# An antibody Fv against a Flavobacterium sorting domain

The starting design is an antibody Fv, a pair of heavy and light variable domains, set against the loops and strands of the secretion system C-terminal sorting domain-containing protein from Flavobacterium psychrotolerans.

Target sequence: MGSACKAHTEDLSNNTFIQGHVNFYPNPTFSKINIDLGNQSNFIGSKIKVTNILGQEIYNSMISQQIIEIPLSSIATRGLYFISLINGENKVITTKKIFLN

Starting design: VH: QVQLVQSGAEVKKPGASVKVSCKASGYTFTRFWLHWVRQAPGQGLEWMGTIQPYSGAANYAQKFQGRVSMTRDTSTSTVYMELSSLRYEDTAVYYCARLLLGRIYSSSGSPDDDKDYWGQGTLVTVSS VL: QSVLTQPASVSGSPGQSITISCTGTSSDVENLDFVSWYQQHPGKAPKLMIYEVSERPSGVSSRFSGSKSGNTASLTISGLQAEDEADYYCFSDVPKRGFVFGGGTKLTVL

Here is the predicted structure of the unmutated complex.
């Protein structure tokens, strides 16, 4: 407990994550998925990555707005996909399983 | 259309603060992030930080940590950049910008979302 | 000194192709997956020419193209025209630093 871990003295704004407020909708979808970032305190360099069940990347783009709209049916076939929010230090913040009908 | 209109030029003394405004119009203010970029005379571009108008959260370049504050007023669709403890080397044109960093698919199909937009710039001169 | 290094100047003749490089000089810049390129004419705000390495925003001529190899990104301007004479900046996210502009390259059309 008393080990003076340097992590406790760093800039708290860099270590604060608001993880429960990223929303992905609609799920399932026939066409597009919206990703609402909610409140993110550390957001610079964030990316959205979409992978298929084989782990192949089909979409990777940098975020510059509050709600991101991805036309999944235009870039992917019907099936199961994983959409990840990744921060500027390449840490995965959240991953959501999305069904494209 | 989309416009970013900045406050006018300012002359400040060393040690003072300056607050530059950037009024956005022609789009939903809270949907897009806004950046501040400066350029000293004869020098290159320098990113200062970014604000999310939705939440008011801001991220700053390390060089400006402790001297810069970025805020917004959603009722007027305006962002502000305040730089304190001014030095002669802070003499620059300060831009606000809505940057396109990744592919954006507009729900309305508007081509206005597939480009960047810059304010006209605000010259801040730090002089004794 | 920027962690993104560009040549200070390049030149070309009308109709030629030229390439401007942008190289990461820090261990944190090993991959430039999200590099952008900005054009700036004197007295004007910058204009985005390329984002995400090779994507053109609406209204940008197909004479402008982008690519990368490892930690080096490139902007290529084909069919060089007098109005292409400007300063060009690369721009990228860099872990722990946020965003960084390169030092800029002055393009002269002779």

All structures and outcomes here are computed: each verdict comes from a predicted interface, and nothing has been measured. Numbering is sequential along each chain. Binder residues are marked heavy or light, and all others belong to the target.

Heavy Trp33 sits among target Leu37, Phe43, Ile63, Ser64 and Gln65. Nearby, heavy Asn59 hydrogen bonds to the backbone of the target loop carrying Phe43 and Ile44, while heavy Trp47 and heavy Thr50 lean on that loop. The third heavy-chain loop, CDR-H3, runs along the target from Tyr59 to Pro71. Light Phe34 covers Lys47 and Asn60 through Met62, and light Asp93 forms a salt bridge with Lys47.

Each mutant is compared with the parent sequence, the best design up to that point.

## CDR-H3 along the target's strands

The first mutant changes heavy leucine 99 to tryptophan and is predicted to bind about as well as the parent sequence. Leucine only grazes target Ser64, whereas tryptophan hydrogen bonds to it through its own backbone. That bond makes no use of the large ring, which may explain the lack of benefit. Leucine stays.

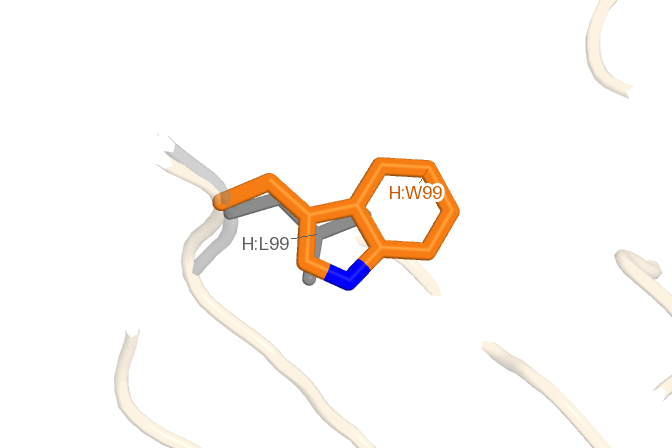
Heavy leucine 99 (gray) to tryptophan (orange), with no target residue, blue in the other close-ups, near enough to be drawn. Dashes in these pictures mark polar contacts in a single prediction; the description keeps to bonds found in a majority of the models.

Swapping heavy serine 107 to asparagine is predicted to be harmless, with no real gain. Serine bonds to target Glu69 through its backbone, while asparagine uses its longer, amide-tipped side chain to reach Lys32 and Glu69. Such bonds may do little more than replace bonds to water, and the swap is not kept.

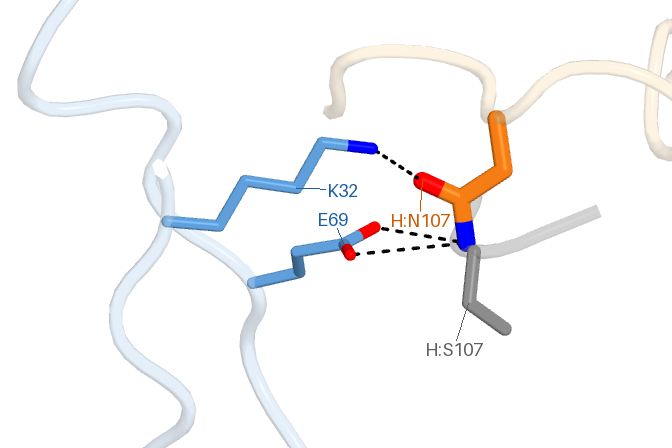
Heavy serine 107 to asparagine, beside target Lys32 and Glu69.

Changing heavy leucine 101 to tyrosine leaves predicted binding about level. The ring preserves leucine's packing against target Met62 and Ser64 and adds Ile63, including a hydrogen bond to its backbone. Light Glu52, however, loses its packing against Ser61. The site appears to have room for a ring without rewarding it, so leucine remains.

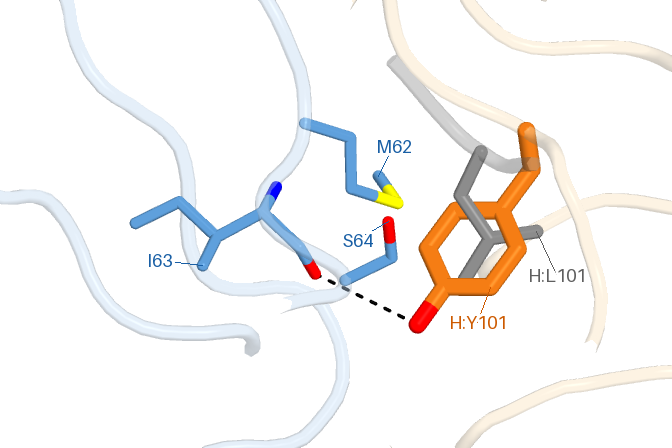
Heavy leucine 101 to tyrosine, with target Met62, Ile63 and Ser64.

The mutant taking heavy glycine 102 to arginine is expected to be a far weaker binder. Glycine just brushes target Ser61, Met62 and Ser64. Arginine makes hydrogen bonds to Tyr59 and Ser61, but heavy Trp33 loses its backbone bond with Ser64, heavy Phe32 leaves Gln65, and heavy Trp47 leaves Ile44. Making room for a long side chain probably shifts the antibody away from contacts worth more than the new ones.

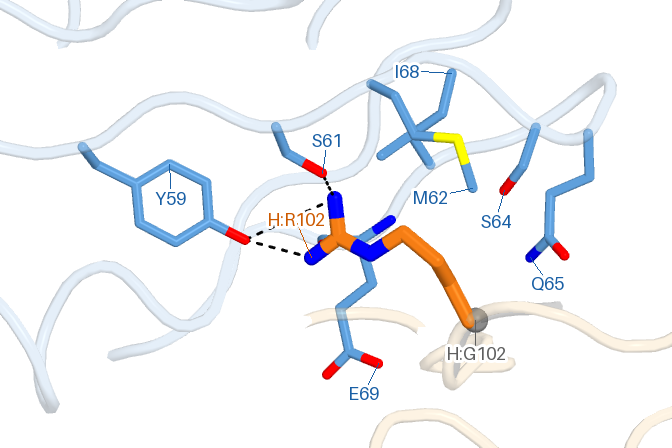
Heavy glycine 102 to arginine, with the old binder overlaid on the new pose, near target Tyr59, Ser61, Met62 and Ser64.

A swap of heavy leucine 101 to histidine is predicted to be very harmful. The mutant cannot be placed reliably on the target, so there are no trustworthy contacts to explain the loss. Since tyrosine is tolerated, size alone is an unlikely cause. Perhaps the more polar histidine lacks the hydrophobic surface that leucine and tyrosine offer target Met62.

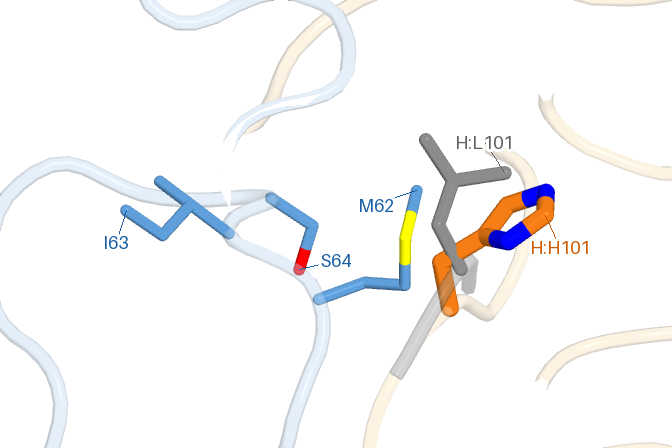
Heavy leucine 101 to histidine, shown with target Met62, Ile63 and Ser64.

## The heavy chain around Phe43 and Gln66

The parent sequence is still the starting design, and changing its heavy tyrosine 54 to asparagine is predicted to be roughly neutral. Either side chain rests against target Gln66, suggesting that this contact needs no aromatic ring. Contacts around Ser41, Phe43 and Ile44 are reshuffled, with both gains and losses. Tyrosine is retained.

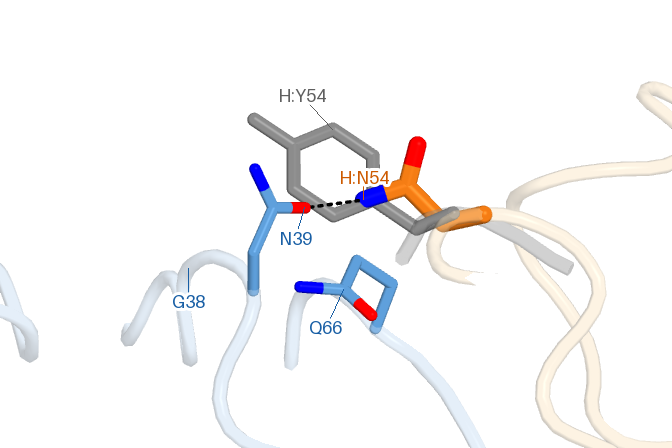
Heavy tyrosine 54 to asparagine, near target Gly38, Asn39 and Gln66.

With the swap of heavy glutamine 52 to leucine, the Fv is predicted to bind more weakly. Glutamine hydrogen bonds to the backbone of target Gln40 and lies against Phe43. Leucine does neither and only skims Ser41. Heavy Thr50 also loses Phe43, and heavy Trp33 loses its backbone bond with Ser64. A polar tip at this position seems to help seat the neighboring residues.

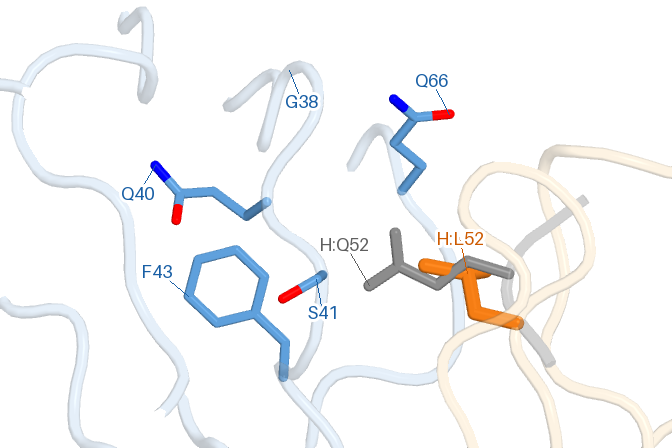
Heavy glutamine 52 to leucine, with target Gln40, Ser41, Phe43 and Gln66.

Taking heavy tryptophan 33 to phenylalanine is predicted to be helpful. The smaller ring touches the same target residues, Leu37, Phe43, Ile63, Ser64 and Gln65, and the backbone bond with Ser64 survives. Heavy Gln52 gains a hydrogen bond to Gln66 and heavy Ala57 meets Phe43, though heavy Ser107 lets go of Glu69. Phenylalanine may fill this partly hydrophobic site while letting CDR-H2 settle closer. This mutant becomes the parent sequence.

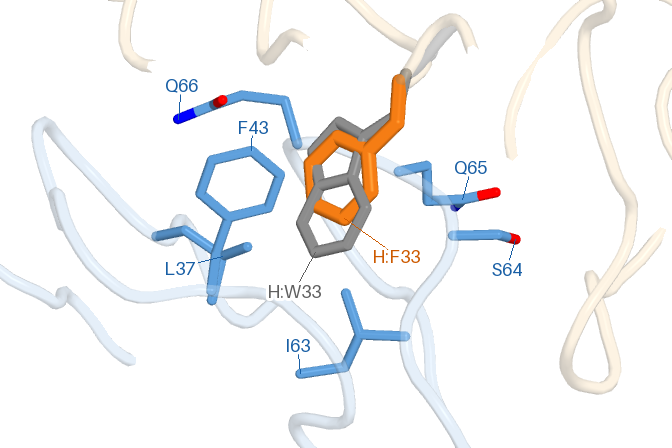
Heavy tryptophan 33 to phenylalanine, among target Leu37, Phe43 and Ile63 through Gln66.

## Both chains around Met62

In this background, swapping heavy glycine 102 to tyrosine is predicted to be harmful. The ring lies along target Ser61, Met62 and Ile63 and hydrogen bonds to Gln65. Meanwhile heavy Asn59 loses its bonds to the backbone of Ser41 and Phe43, and heavy Trp47 parts from Ile44. As with arginine, local gains seem to cost the antibody its seating elsewhere, so glycine stays.

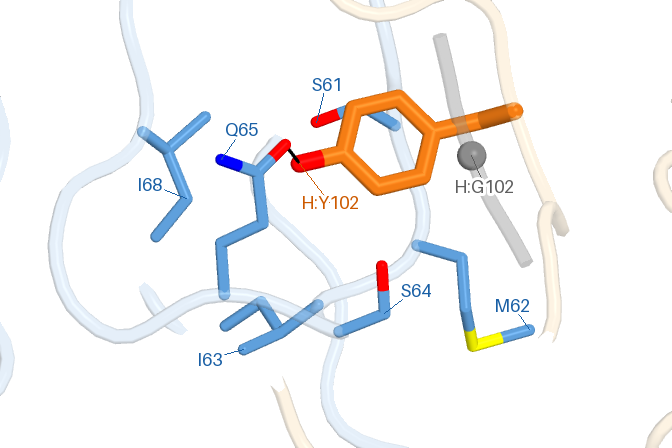
Heavy glycine 102 to tyrosine, alongside target Ser61 through Gln65.

Changing light aspartate 93 to phenylalanine gives a mutant expected to be a stronger binder. The salt bridge with target Lys47 disappears, but the ring keeps the contact with Met62 and extends over Ile44, Gly45 and Gly88. Light Glu30 gains a hydrogen bond to Asn90, and heavy Ser107 recovers its bond to Glu69. Covering this nonpolar patch is probably worth more than pairing charges that must first shed water. The swap joins heavy Phe33 in the parent sequence.

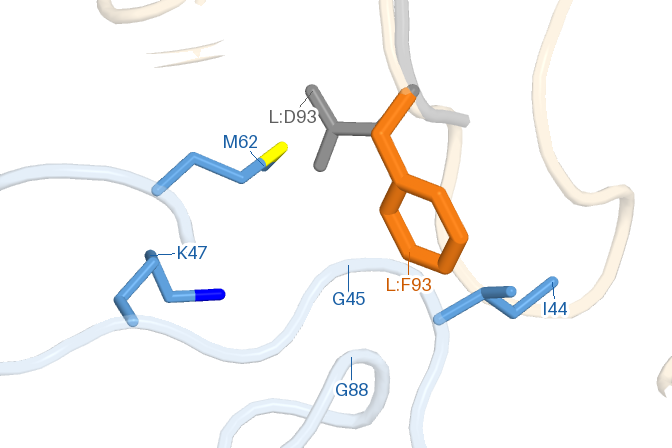
Light aspartate 93 to phenylalanine, with target Ile44, Gly45, Lys47, Met62 and Gly88.

Little change in binding is predicted for light phenylalanine 34 to tyrosine. Both rings cover target Lys47, Asn60, Ser61 and Met62, and the added hydroxyl hydrogen bonds to Asn60. The shared ring apparently does the useful work, and phenylalanine is kept.

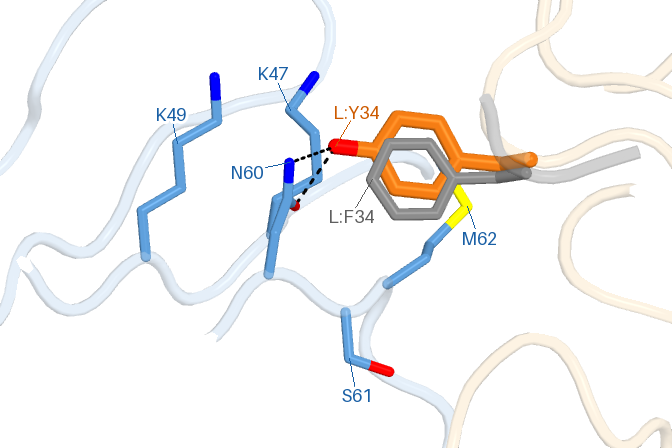
Light phenylalanine 34 to tyrosine, beside target Lys47, Asn60, Ser61 and Met62.

## CDR-H3 near Glu69 and Pro71

The swap of heavy tyrosine 105 to leucine is predicted to be harmless but no improvement. In the current parent sequence, tyrosine rests only on target Pro71. Leucine also reaches Tyr59 and Ile75, which suits its hydrophobic character, yet the wider contact brings no clear advantage.

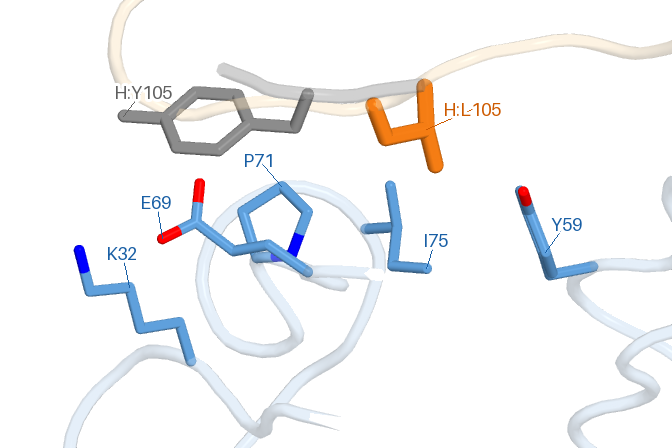
Heavy tyrosine 105 to leucine, near target Tyr59, Pro71 and Ile75.

Going larger, from heavy tyrosine 105 to tryptophan, also leaves expected binding about the same. Tryptophan adds target Tyr59 and Ile70 to the Pro71 contact, while light Lys96 loses a backbone bond to Glu89. This position seems to accept quite different hydrophobic shapes, and tyrosine carries on.

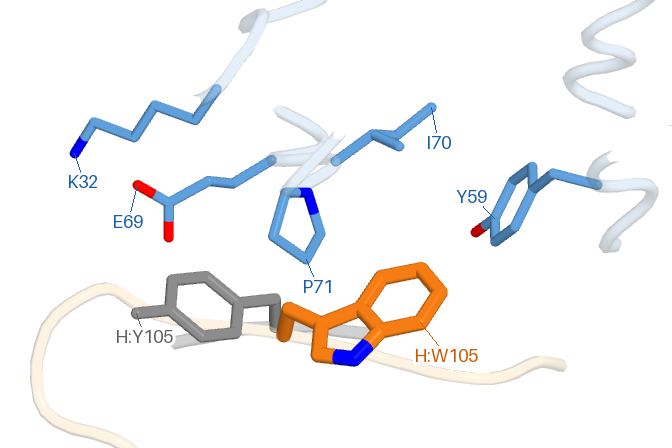
Heavy tyrosine 105 to tryptophan, near target Tyr59, Ile70 and Pro71.

A mutant changing heavy serine 107 to tyrosine is predicted to match the parent sequence. The backbone bond to target Glu69 persists, while serine's side-chain bond to that residue gives way to ring packing. With asparagine also neutral earlier, side-chain identity appears to matter little here. Serine remains.

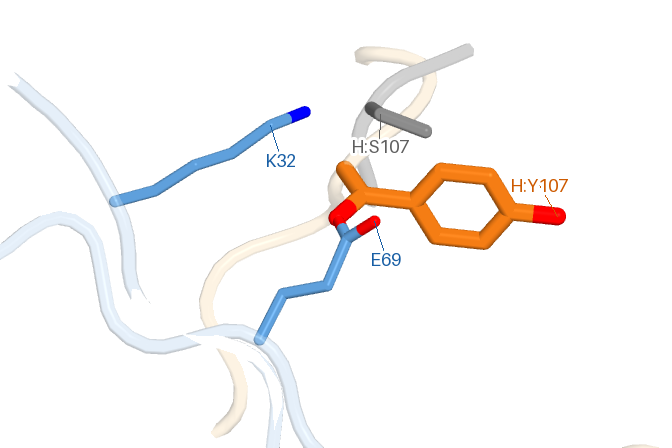
Heavy serine 107 to tyrosine, with target Lys32 and Glu69.

## The target loops bearing Phe43, Gln66 and Glu89

Shortening heavy glutamine 52 to asparagine yields a mutant predicted to bind more tightly. Both residues touch target Phe43 and hydrogen bond to Gln66, so the contacts do not explain the gain. One possibility is that asparagine keeps the amide that leucine lacks while having less flexibility to lose than glutamine. The parent sequence takes on this swap.

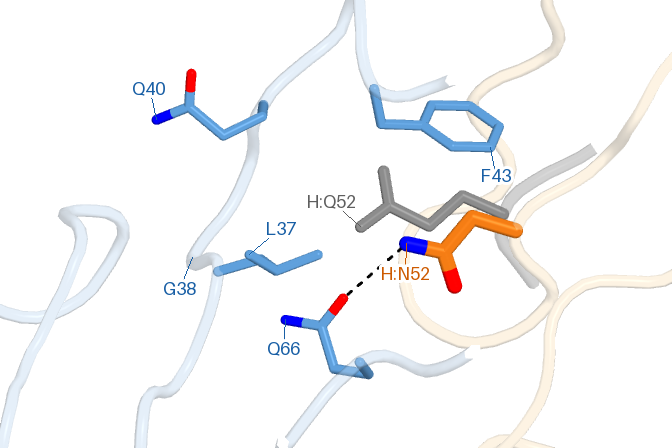
Heavy glutamine 52 to asparagine, among target Leu37, Gln40, Phe43 and Gln66.

Swapping light lysine 96 to asparagine is predicted to make little difference. Each bonds to target Glu89 through its own backbone, so lysine's positive charge appears dispensable despite the nearby acid. The swap is not carried forward.

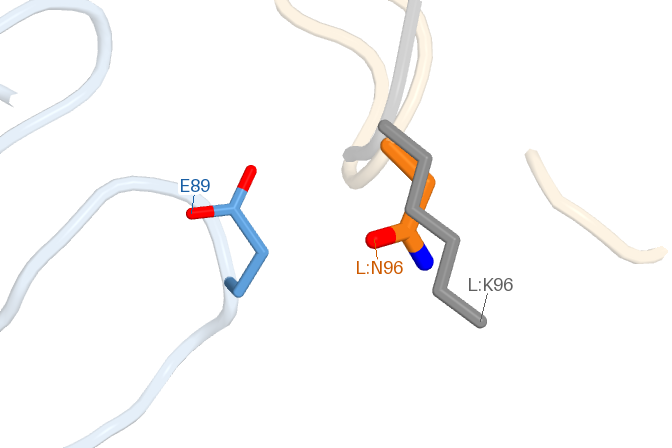
Light lysine 96 to asparagine, next to target Glu89.

After the swap of heavy phenylalanine 33 to leucine, the Fv is expected to be a much weaker binder. Leucine keeps the backbone bond with target Ser64 and touches Ile44, but loses Leu37, Phe43, Ile63 and Gln65. Heavy Thr50 and heavy Ala57 also come off Phe43, and heavy Trp47 comes off Ile44. Hydrophobicity alone seems insufficient: the site probably needs the reach and flat face of an aromatic ring.

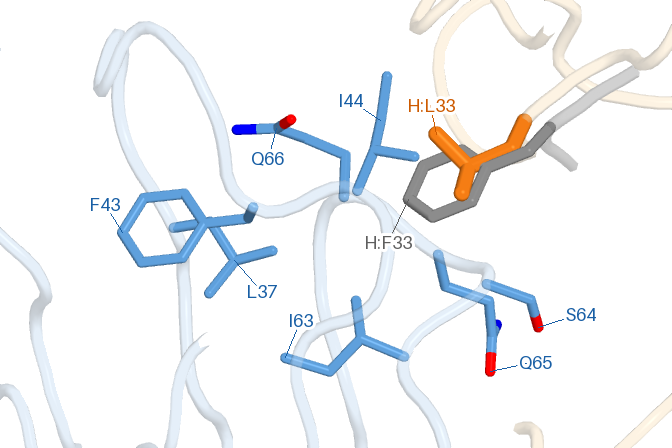
Heavy phenylalanine 33 to leucine, with target Leu37, Phe43, Ile44, Ile63, Ser64 and Gln65.

## The whole interface

The best design combines heavy tryptophan 33 to phenylalanine, light aspartate 93 to phenylalanine and heavy glutamine 52 to asparagine. It is predicted to bind far more tightly than the starting design, and its interface is modelled with confidence.

Final design: VH: QVQLVQSGAEVKKPGASVKVSCKASGYTFTRFFLHWVRQAPGQGLEWMGTINPYSGAANYAQKFQGRVSMTRDTSTSTVYMELSSLRYEDTAVYYCARLLLGRIYSSSGSPDDDKDYWGQGTLVTVSS VL: QSVLTQPASVSGSPGQSITISCTGTSSDVENLDFVSWYQQHPGKAPKLMIYEVSERPSGVSSRFSGSKSGNTASLTISGLQAEDEADYYCFSFVPKRGFVFGGGTKLTVL

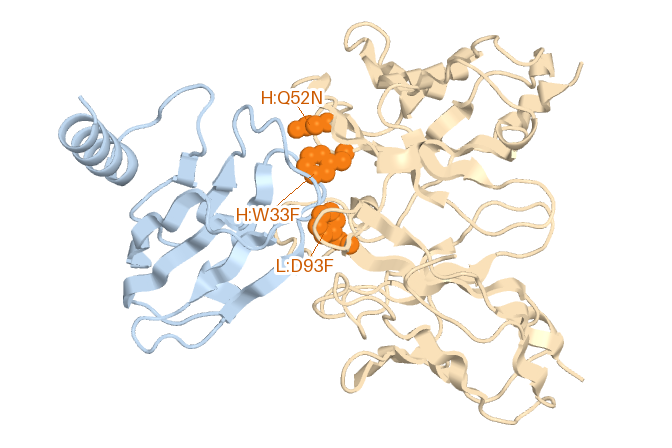
The final complex, with the target pale blue, the binder pale orange and the side chains that differ from the start as orange spheres.

The predictions favor a binder that covers the target's hydrophobic surface with well-fitted rings. Heavy position 33 wants an aromatic against Leu37, Phe43 and Ile63, with phenylalanine preferred to tryptophan. Light position 93 does better with phenylalanine over Ile44 and Met62 than with an acid paired to Lys47. Heavy position 52 favors a short amide between Phe43 and Gln66, and heavy position 101 takes leucine or tyrosine against Met62. Heavy positions 54, 99, 105 and 107 and light positions 34 and 96 tolerate the swaps tried without benefiting from them.

The predictions disfavor leucine at heavy 33 or 52, histidine at heavy 101, and bulky replacements for heavy Gly102. They favor preserving the backbone bond between heavy 33 and target Ser64, along with the overall grip on the Phe43 and Ile44 loop, over simply adding contacts.